# Designing an antibody against fatty acid-binding protein 12

This site on fatty acid-binding protein 12 poses a problem of charge and water. Its exposed strands and loops mix acidic side chains with lysines and offer only small hydrophobic patches, so an antibody must replace the water it displaces with suitable polar partners. Every structure here is modelled, and computation rather than experiment decides whether a substitution strengthens, weakens or maintains binding.

Target sequence: MIDQLQGTWKSISCENSEDYMKELGIGRASRKLGRLAKPTVTISTDGDVITIKTKSIFKNNEISFKLGEEFEEITPGGHKTKSKVTLDKESLIQVQDWDGKETTITRKLVDGKMVVESTVNSVICTRTYEKVSSNSVSNS

Starting antibody Fv: VH: EVKLEESGGGLVQPGGSMKLSCAASGFRFMHLRMDWVRQSPEKGLEWVAEIQRMVRDYATNYAESVKGRFTISRDDSRSVVYLQMNNLKPEDTGIYYCTGSRRRYWGQGTTLTVSS VL: DIVLTQSPASLAVSLGQRATISCRASESISDDLSNSLNWFQQKAGQPPKFLIYAASRLKSGVPARFSGSGSGTDFSLIIHPVEEDDTAVYFCQQYYSEPPTFGGGTKLEIK

Modelled complex:
Amino acid sequence: MIDQLQGTWKSISCENSEDYMKELGIGRASRKLGRLAKPTVTISTDGDVITIKTKSIFKNNEISFKLGEEFEEITPGGHKTKSKVTLDKESLIQVQDWDGKETTITRKLVDGKMVVESTVNSVICTRTYEKVSSNSVSNS
Amino acid sequence: EVKLEESGGGLVQPGGSMKLSCAASGFRFMHLRMDWVRQSPEKGLEWVAEIQRMVRDYATNYAESVKGRFTISRDDSRSVVYLQMNNLKPEDTGIYYCTGSRRRYWGQGTTLTVSS
Amino acid sequence: DIVLTQSPASLAVSLGQRATISCRASESISDDLSNSLNWFQQKAGQPPKFLIYAASRLKSGVPARFSGSGSGTDFSLIIHPVEEDDTAVYFCQQYYSEPPTFGGGTKLEIK
Repeated sequence: MIDQLQGTWKSISCENSEDYMKELGIGRASRKLGRLAKPTVTISTDGDVITIKTKSIFKNNEISFKLGEEFEEITPGGHKTKSKVTLDKESLIQVQDWDGKETTITRKLVDGKMVVESTVNSVICTRTYEKVSSNSVSNS
Repeated sequence: EVKLEESGGGLVQPGGSMKLSCAASGFRFMHLRMDWVRQSPEKGLEWVAEIQRMVRDYATNYAESVKGRFTISRDDSRSVVYLQMNNLKPEDTGIYYCTGSRRRYWGQGTTLTVSS
Repeated sequence: DIVLTQSPASLAVSLGQRATISCRASESISDDLSNSLNWFQQKAGQPPKFLIYAASRLKSGVPARFSGSGSGTDFSLIIHPVEEDDTAVYFCQQYYSEPPTFGGGTKLEIK
């Protein structure tokens, strides 16, 4: 399953991002900018280390981790989180615990597309990605 | 939407045991931290126990007054939270609510009465 | 444990007027990012209903006549204008530190 998620993915749709950003405490001006984002996500592995790079015209982000091991990350909003990623049958599941908030980000392959569900306090934002090219996979 | 339904309450003698269940429906149960909160006329609302999501290894935490006597658990495949209560005392009497997402969602409650 | 003290224990407010309910924490429940306080409404025979988080942010669907304010140790729930449906007990709850704790409640009656 993780092998199938490797590669470069481009966002083709986003659902419920306004309510999600409100729940995160993001201000109105920043929410307007966030609605315009069409990020590209690159997922790669090197041994047991997984790297997820997110690029957009507004923000870039990169995390590297081993499954089951807690790590610290700084979100694009500048928040320091204690994060952990596990693999459950069909989903790559990431949690981020920060500042009295708990987020869950699941990444799953559905009909050849990567579906990413981001949840905070049961508010769900869904973003769907289409694979850009198998030739652009950064397999080390 | 989240729906929570508690069951298993009743009358029990001091020193006895009881197991509460909470059935959840309406969305992604495995993504929620779950809690039990109880209410009595004497103490009002009192947090009892929590259980974390799978990614946090189902870590548990308990109020000092119940530590060692109560055990919270969950079954994500069945969307159920349990509270096993042992060595019950009269002060454990109250309405027990199942809650989700740090008390954003509440069930209707189930009543436990500990009396001789 | 952080103790939350609510005042008054009960109040009676005329229809259409303002009700103000106070919650005081035994130590600060605020940081740079948030005020870690919830407000709940409980009507007779019902479970608590979630109203406000982060001291001042309304849950979706809660009427705008409810508002919350405060920081540090002193917080308020304001209901204006008060309606008949607002007869209930109101609780504050902190989630700043473990264990989460609740205030003793404030009973609101319409006179």

The prefixes H: and L: mark the antibody's heavy and light chains, and unprefixed residues belong to the target. Numbering runs sequentially along each chain rather than following an antibody scheme. Each variant is made from the running best, initially the starting design, and compared with it.

1. H:H31L+H:R104N ranks lower. In the starting design, H:H31 in CDR-H1 rests against T104, while H:R104 in CDR-H3 forms a salt bridge with E23 and touches N121. Leucine removes a polar ring, and asparagine gives up charge and reach. The variant has no reliable modelled pose, so its contacts cannot show which loss matters.

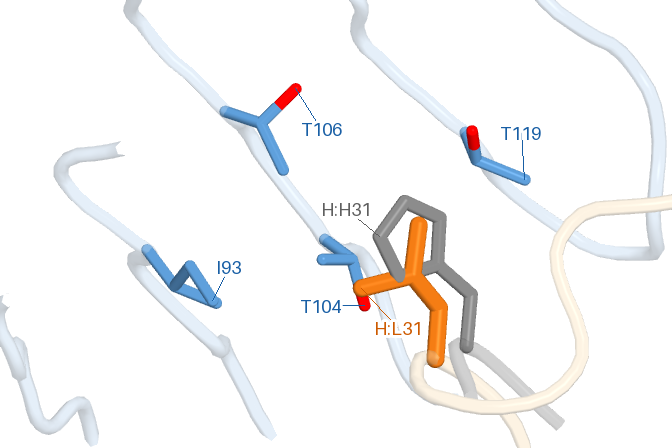
H:H31L near I93, T104, T106 and T119, with the old side chain in gray, the new one in orange and target residues in blue. Throughout, dashed lines are the polar contacts of just the one model drawn; only those that persist from model to model count as bonds in the text.

2. H:H31L+L:D32E+L:L33F is predicted to impair binding. In CDR-L1, L:D32 has no lasting target contact and L:L33 lies against H79; both become larger. The pose is again uncertain. H:H31L is shared with the previous variant, which makes it a suspect without establishing its role.

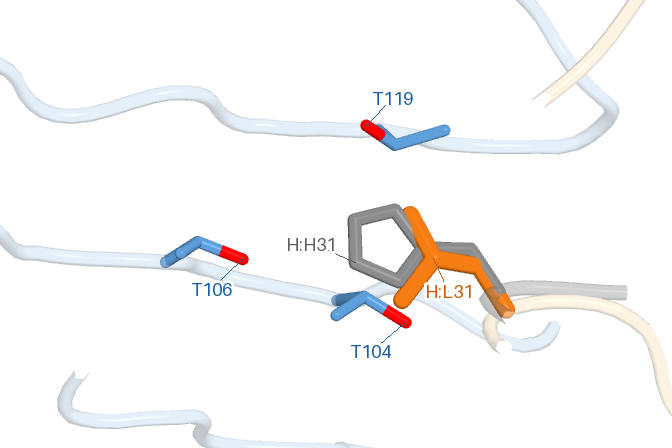
H:H31L beside T104, T106 and T119.

3. H:R56Y+H:R104L ranks about level with the running best and is not kept. H:R56 in CDR-H2 forms salt bridges with E70 and D97, hydrogen-bonds to the K82 backbone and touches V95. The tyrosine instead hydrogen-bonds to E70 and lies against K84 and V95. H:L104 keeps the N121 contact but cannot pair with E23, and the bridge from H:D57 to K84 also disappears. These salt bridges seem replaceable, perhaps because exposed charges are already well satisfied by water.

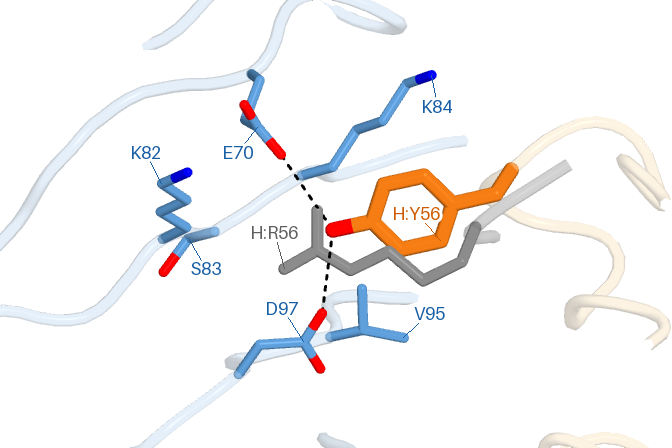
H:R56Y among E70, K82, K84, V95 and D97.

4. H:H31L alone underperforms in silico. The histidine's contact with T104 gives way to an unresolved pose. This isolates a substitution that could account for variants 1 and 2, leaving their other changes unjudged. A plausible reason is that the threonine-rich surface suits a flat, polar ring better than a branched hydrocarbon.

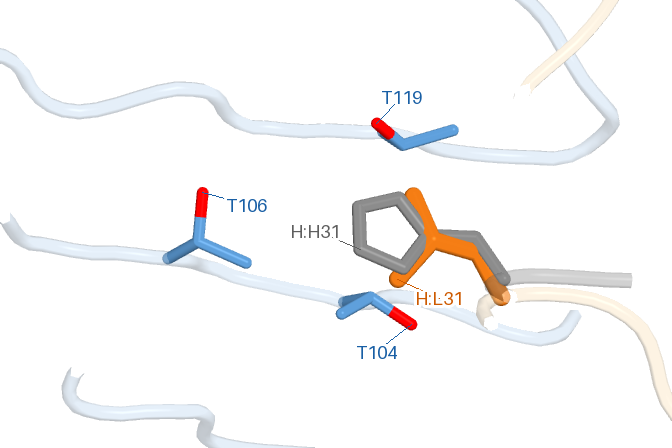
H:H31L with T104, T106 and T119.

5. For H:V55S+H:S101Y+L:S34L, the predicted effect is negative. H:V55 in CDR-H2 nestles against K84, I93 and V95, with a backbone hydrogen bond to K84, and serine offers less nonpolar surface to that patch. The other substitutions enlarge serines at the edge of contact: H:S101 in CDR-H3 near N121 and S122, and L:S34 in CDR-L1 near D99. With no dependable pose, the cause stays open.

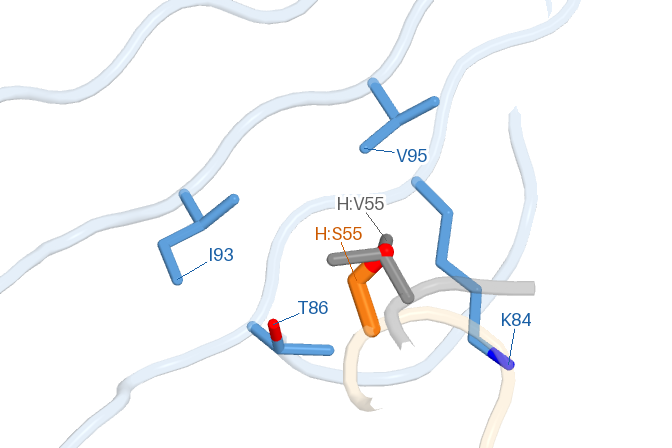
H:V55S near K84, T86, I93 and V95.

6. H:S101Y by itself is expected to hurt. The serine only grazes N121 and S122, and the tyrosine variant cannot be placed with confidence. There may be too little room for a ring beside this target loop. This substitution could also explain variant 5, so the cost of H:V55S remains unknown.

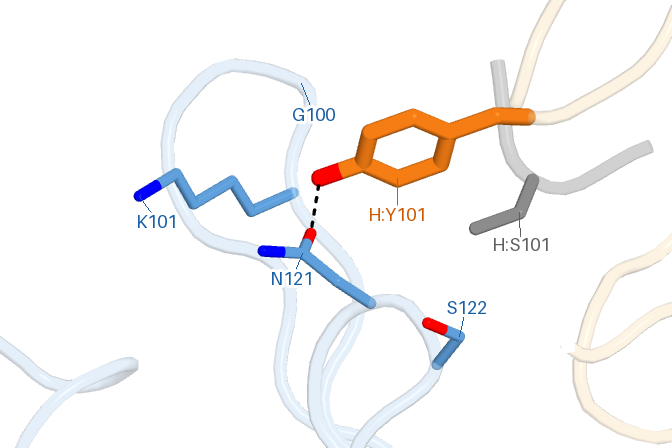
H:S101Y beside G100, K101, N121 and S122.

7. H:R28H+L:L33I+L:R57W ranks lower. H:R28 in CDR-H1 pairs with E117, a role for which the shorter, mostly neutral histidine is poorly suited. L:L33I reshapes the side chain touching H79, and L:R57W puts a bulky ring at a CDR-L2 position with no stable contact. Losing the salt bridge is a possible cause, but the pose is uncertain and no substitution is isolated.

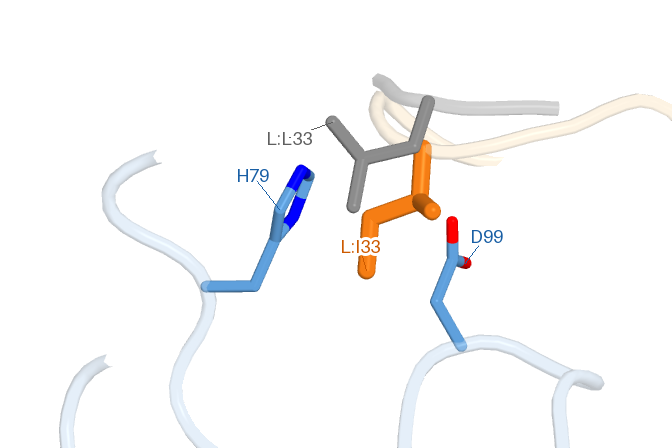
L:L33I near H79 and D99, with the variant overlaid on the earlier design's pose.

8. H:R56Y+H:R104N+L:R57K outperforms the starting design in silico and becomes the running best. H:Y56 trades the arginine's polar contacts for packing against K84 and V95, H:N104 leaves E23 and only brushes N121, and H:D57 loses its bridge to K84. Meanwhile L:K57 forms a salt bridge with D99 that the arginine did not. Elsewhere, H:F27 meets S122, H:R28 meets I124 and H:S101 hydrogen-bonds to N121. Since variant 3 also carries H:R56Y, the advantage probably involves the other substitutions, perhaps through a reseating of the loops.

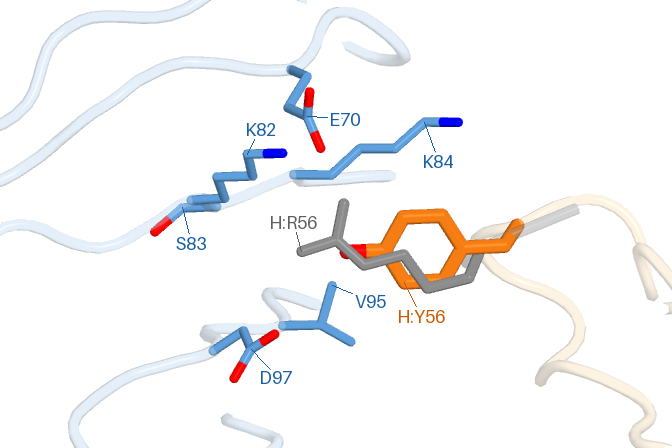
H:R56Y with E70, K82, K84, V95 and D97.

9. L:D32E+L:L33F is predicted to improve binding, and both are carried forward. In the running best, L:L33 makes only glancing contact with K80, whereas phenylalanine spreads across G78, H79 and K80. Position L:32 has no persistent contact before or after. The broader ring is thus the likelier contributor, although the pair is not separated. The same pair appears in variant 2, where H:H31L may have masked its value.

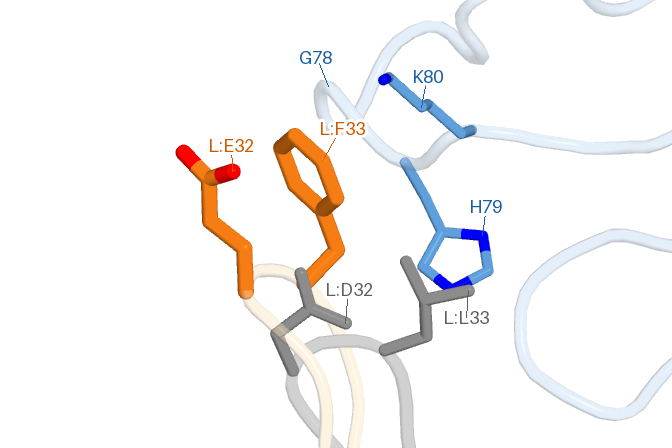
L:L33F and L:D32E beside G78, H79 and K80.

10. L:K59N ranks higher and gives the new running best. This CDR-L2 lysine forms a salt bridge with E23, while the asparagine only skims K101. Its neighbours change partners: L:S60 hydrogen-bonds to E23, L:S34 settles against D99 and L:Y95 hydrogen-bonds to D99, although L:K57 loses its bridge there. A shorter, neutral side chain may let the light chain sit better beside the positively charged K101.

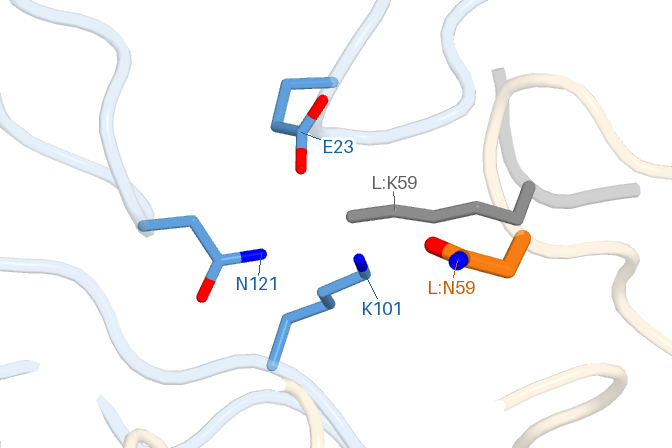
L:K59N near E23, K101 and N121.

11. H:Y56F+L:S34R+L:Y95R ranks far lower, and no credible pose emerges. H:Y56F removes a hydroxyl but retains the ring that lies on K84 and V95. The arginines replace L:S34, which touches D99, and L:Y95 in CDR-L3, which hydrogen-bonds to D99 and covers G100. Positive charge might seem to suit D99, but such long side chains could crowd the loop and repel each other. The individual effects are unknown.

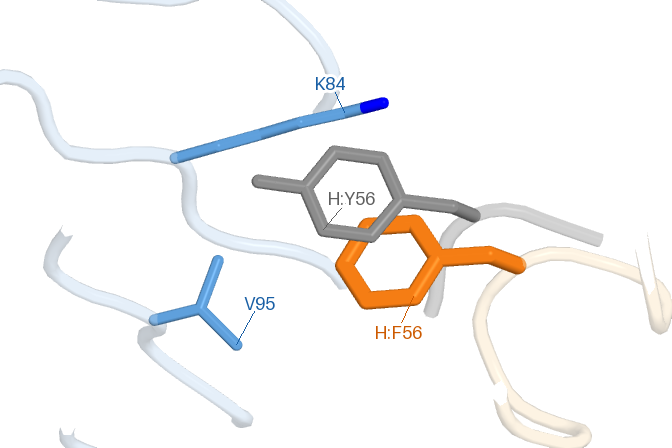
H:Y56F beside K84 and V95, with the variant superimposed on the earlier design's pose.

12. The predicted effect of H:N104T+L:Y53H+L:N59W is negative. H:N104 by now hydrogen-bonds to N121, whereas threonine only brushes N121 and K101. At framework position L:53, histidine keeps the tyrosine's K101 contact but loses G100. L:W59 adds packing against K101 and N121, and L:S34 trades packing on D99 for a hydrogen bond. However, L:S60 no longer bonds to E23, and H:R102 loses a salt bridge with E102. The added bulk apparently fails to repay the lost polar contacts.

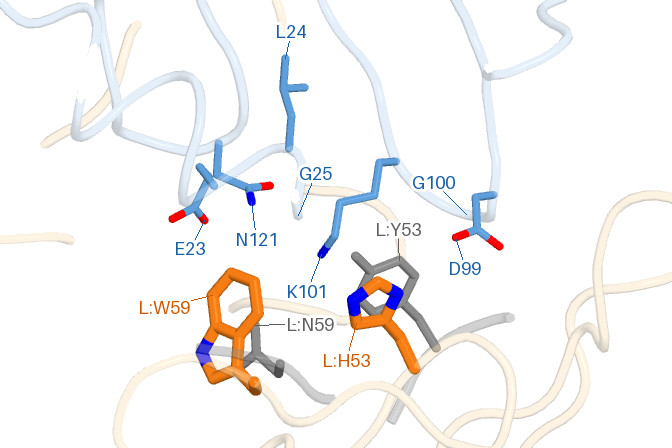
L:Y53H and L:N59W near E23, D99, G100, K101 and N121.

13. H:F27L+L:Y53D+L:Y95H is expected to hurt greatly. H:L27 in CDR-H1 preserves the contact with S122. L:D53 gains a salt bridge with K101 but gives up the tyrosine's packing on G100 and K101. L:H95 loses the hydrogen bond to D99 and scarcely reaches G100, and the bond from L:S60 to E23 goes too. The likely problem is lost aromatic cover over this loop, possibly worsened by placing an acid near D99.

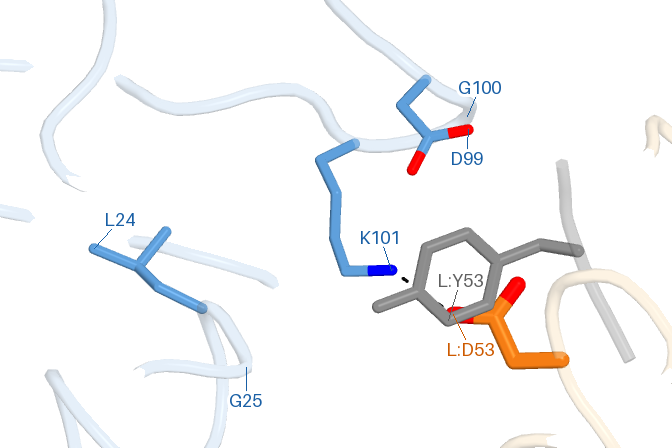
L:Y53D near L24, G25, D99, G100 and K101.

14. H:L32S+H:Y105H+L:Y95F ranks higher and is kept. L:F95 loses the hydrogen bond to D99 but lies against both D99 and G100, suggesting that the ring matters more than its hydroxyl. In CDR-H1, H:S32 grazes E102 where leucine grazed N121. In CDR-H3, H:H105 stays on N121 but drops the tyrosine's bond to the S122 backbone. H:R33 gains a backbone hydrogen bond to E102, H:R53 packs against E102, and H:R102 shifts its packing from E102 to G100. Contacts from H:Y56 to V95 and from H:S101 to N121 are lost. These trades do not single out a cause.

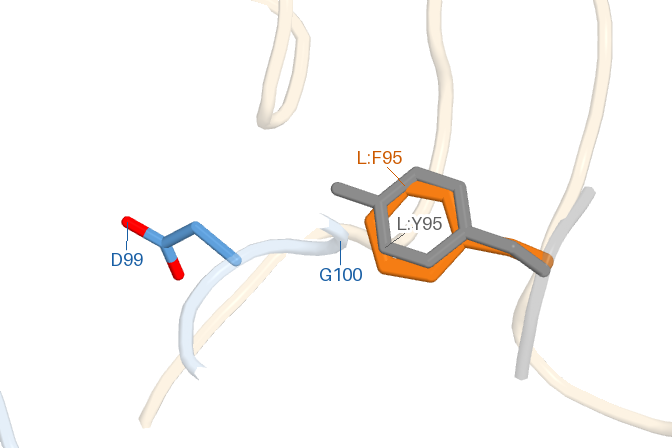
L:Y95F beside D99 and G100.

Variant 14 is the best design overall, ranking far above the start with a confidently predicted interface. It carries H:L32S+H:R56Y+H:R104N+H:Y105H and L:D32E+L:L33F+L:R57K+L:K59N+L:Y95F.

Final antibody Fv: VH: EVKLEESGGGLVQPGGSMKLSCAASGFRFMHSRMDWVRQSPEKGLEWVAEIQRMVYDYATNYAESVKGRFTISRDDSRSVVYLQMNNLKPEDTGIYYCTGSRRNHWGQGTTLTVSS VL: DIVLTQSPASLAVSLGQRATISCRASESISDEFSNSLNWFQQKAGQPPKFLIYAASKLNSGVPARFSGSGSGTDFSLIIHPVEEDDTAVYFCQQFYSEPPTFGGGTKLEIK

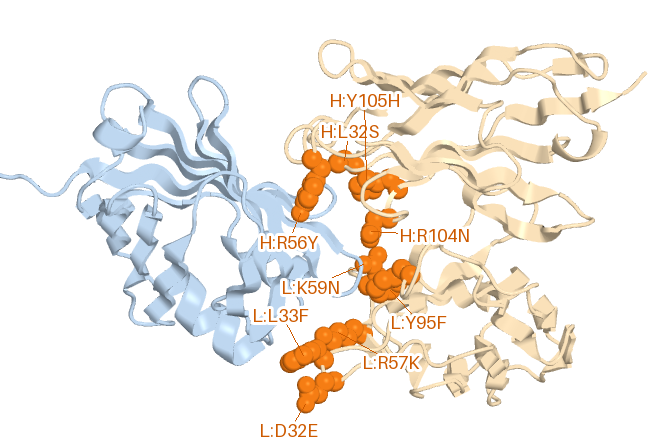
The final complex, with the target in pale blue, the antibody in pale orange and side chains that differ from the start as orange spheres.

On the target's strands, the predictions favor arginines facing the acids: H:R28 at E117, and H:R33 and H:R53 at D97 and E102. Beside them, H:V55 fills the patch formed by K84, I93 and V95, H:Y56 spans E70 and K84, and H:H31 rests on T104. Several of these positions, including H:33 and H:53, are never varied, so their support comes from modelled contacts alone.

Around the target's loops, the predictions favor aromatic cover, with L:Y53 and L:F95 over the stretch from W98 to K101 and L:F33 on K80. L:K57 supplies a charge for D99, while compact, neutral polar side chains suit the rest: H:N104 and L:N59 near K101, and L:S60 at E23. They disfavor leucine at H:31 and tyrosine at H:101 and, less certainly, arginines crowded around D99 or smaller polar replacements for the rings at L:53 and L:95. A salt bridge is not expected to be worth gaining here if it costs close packing.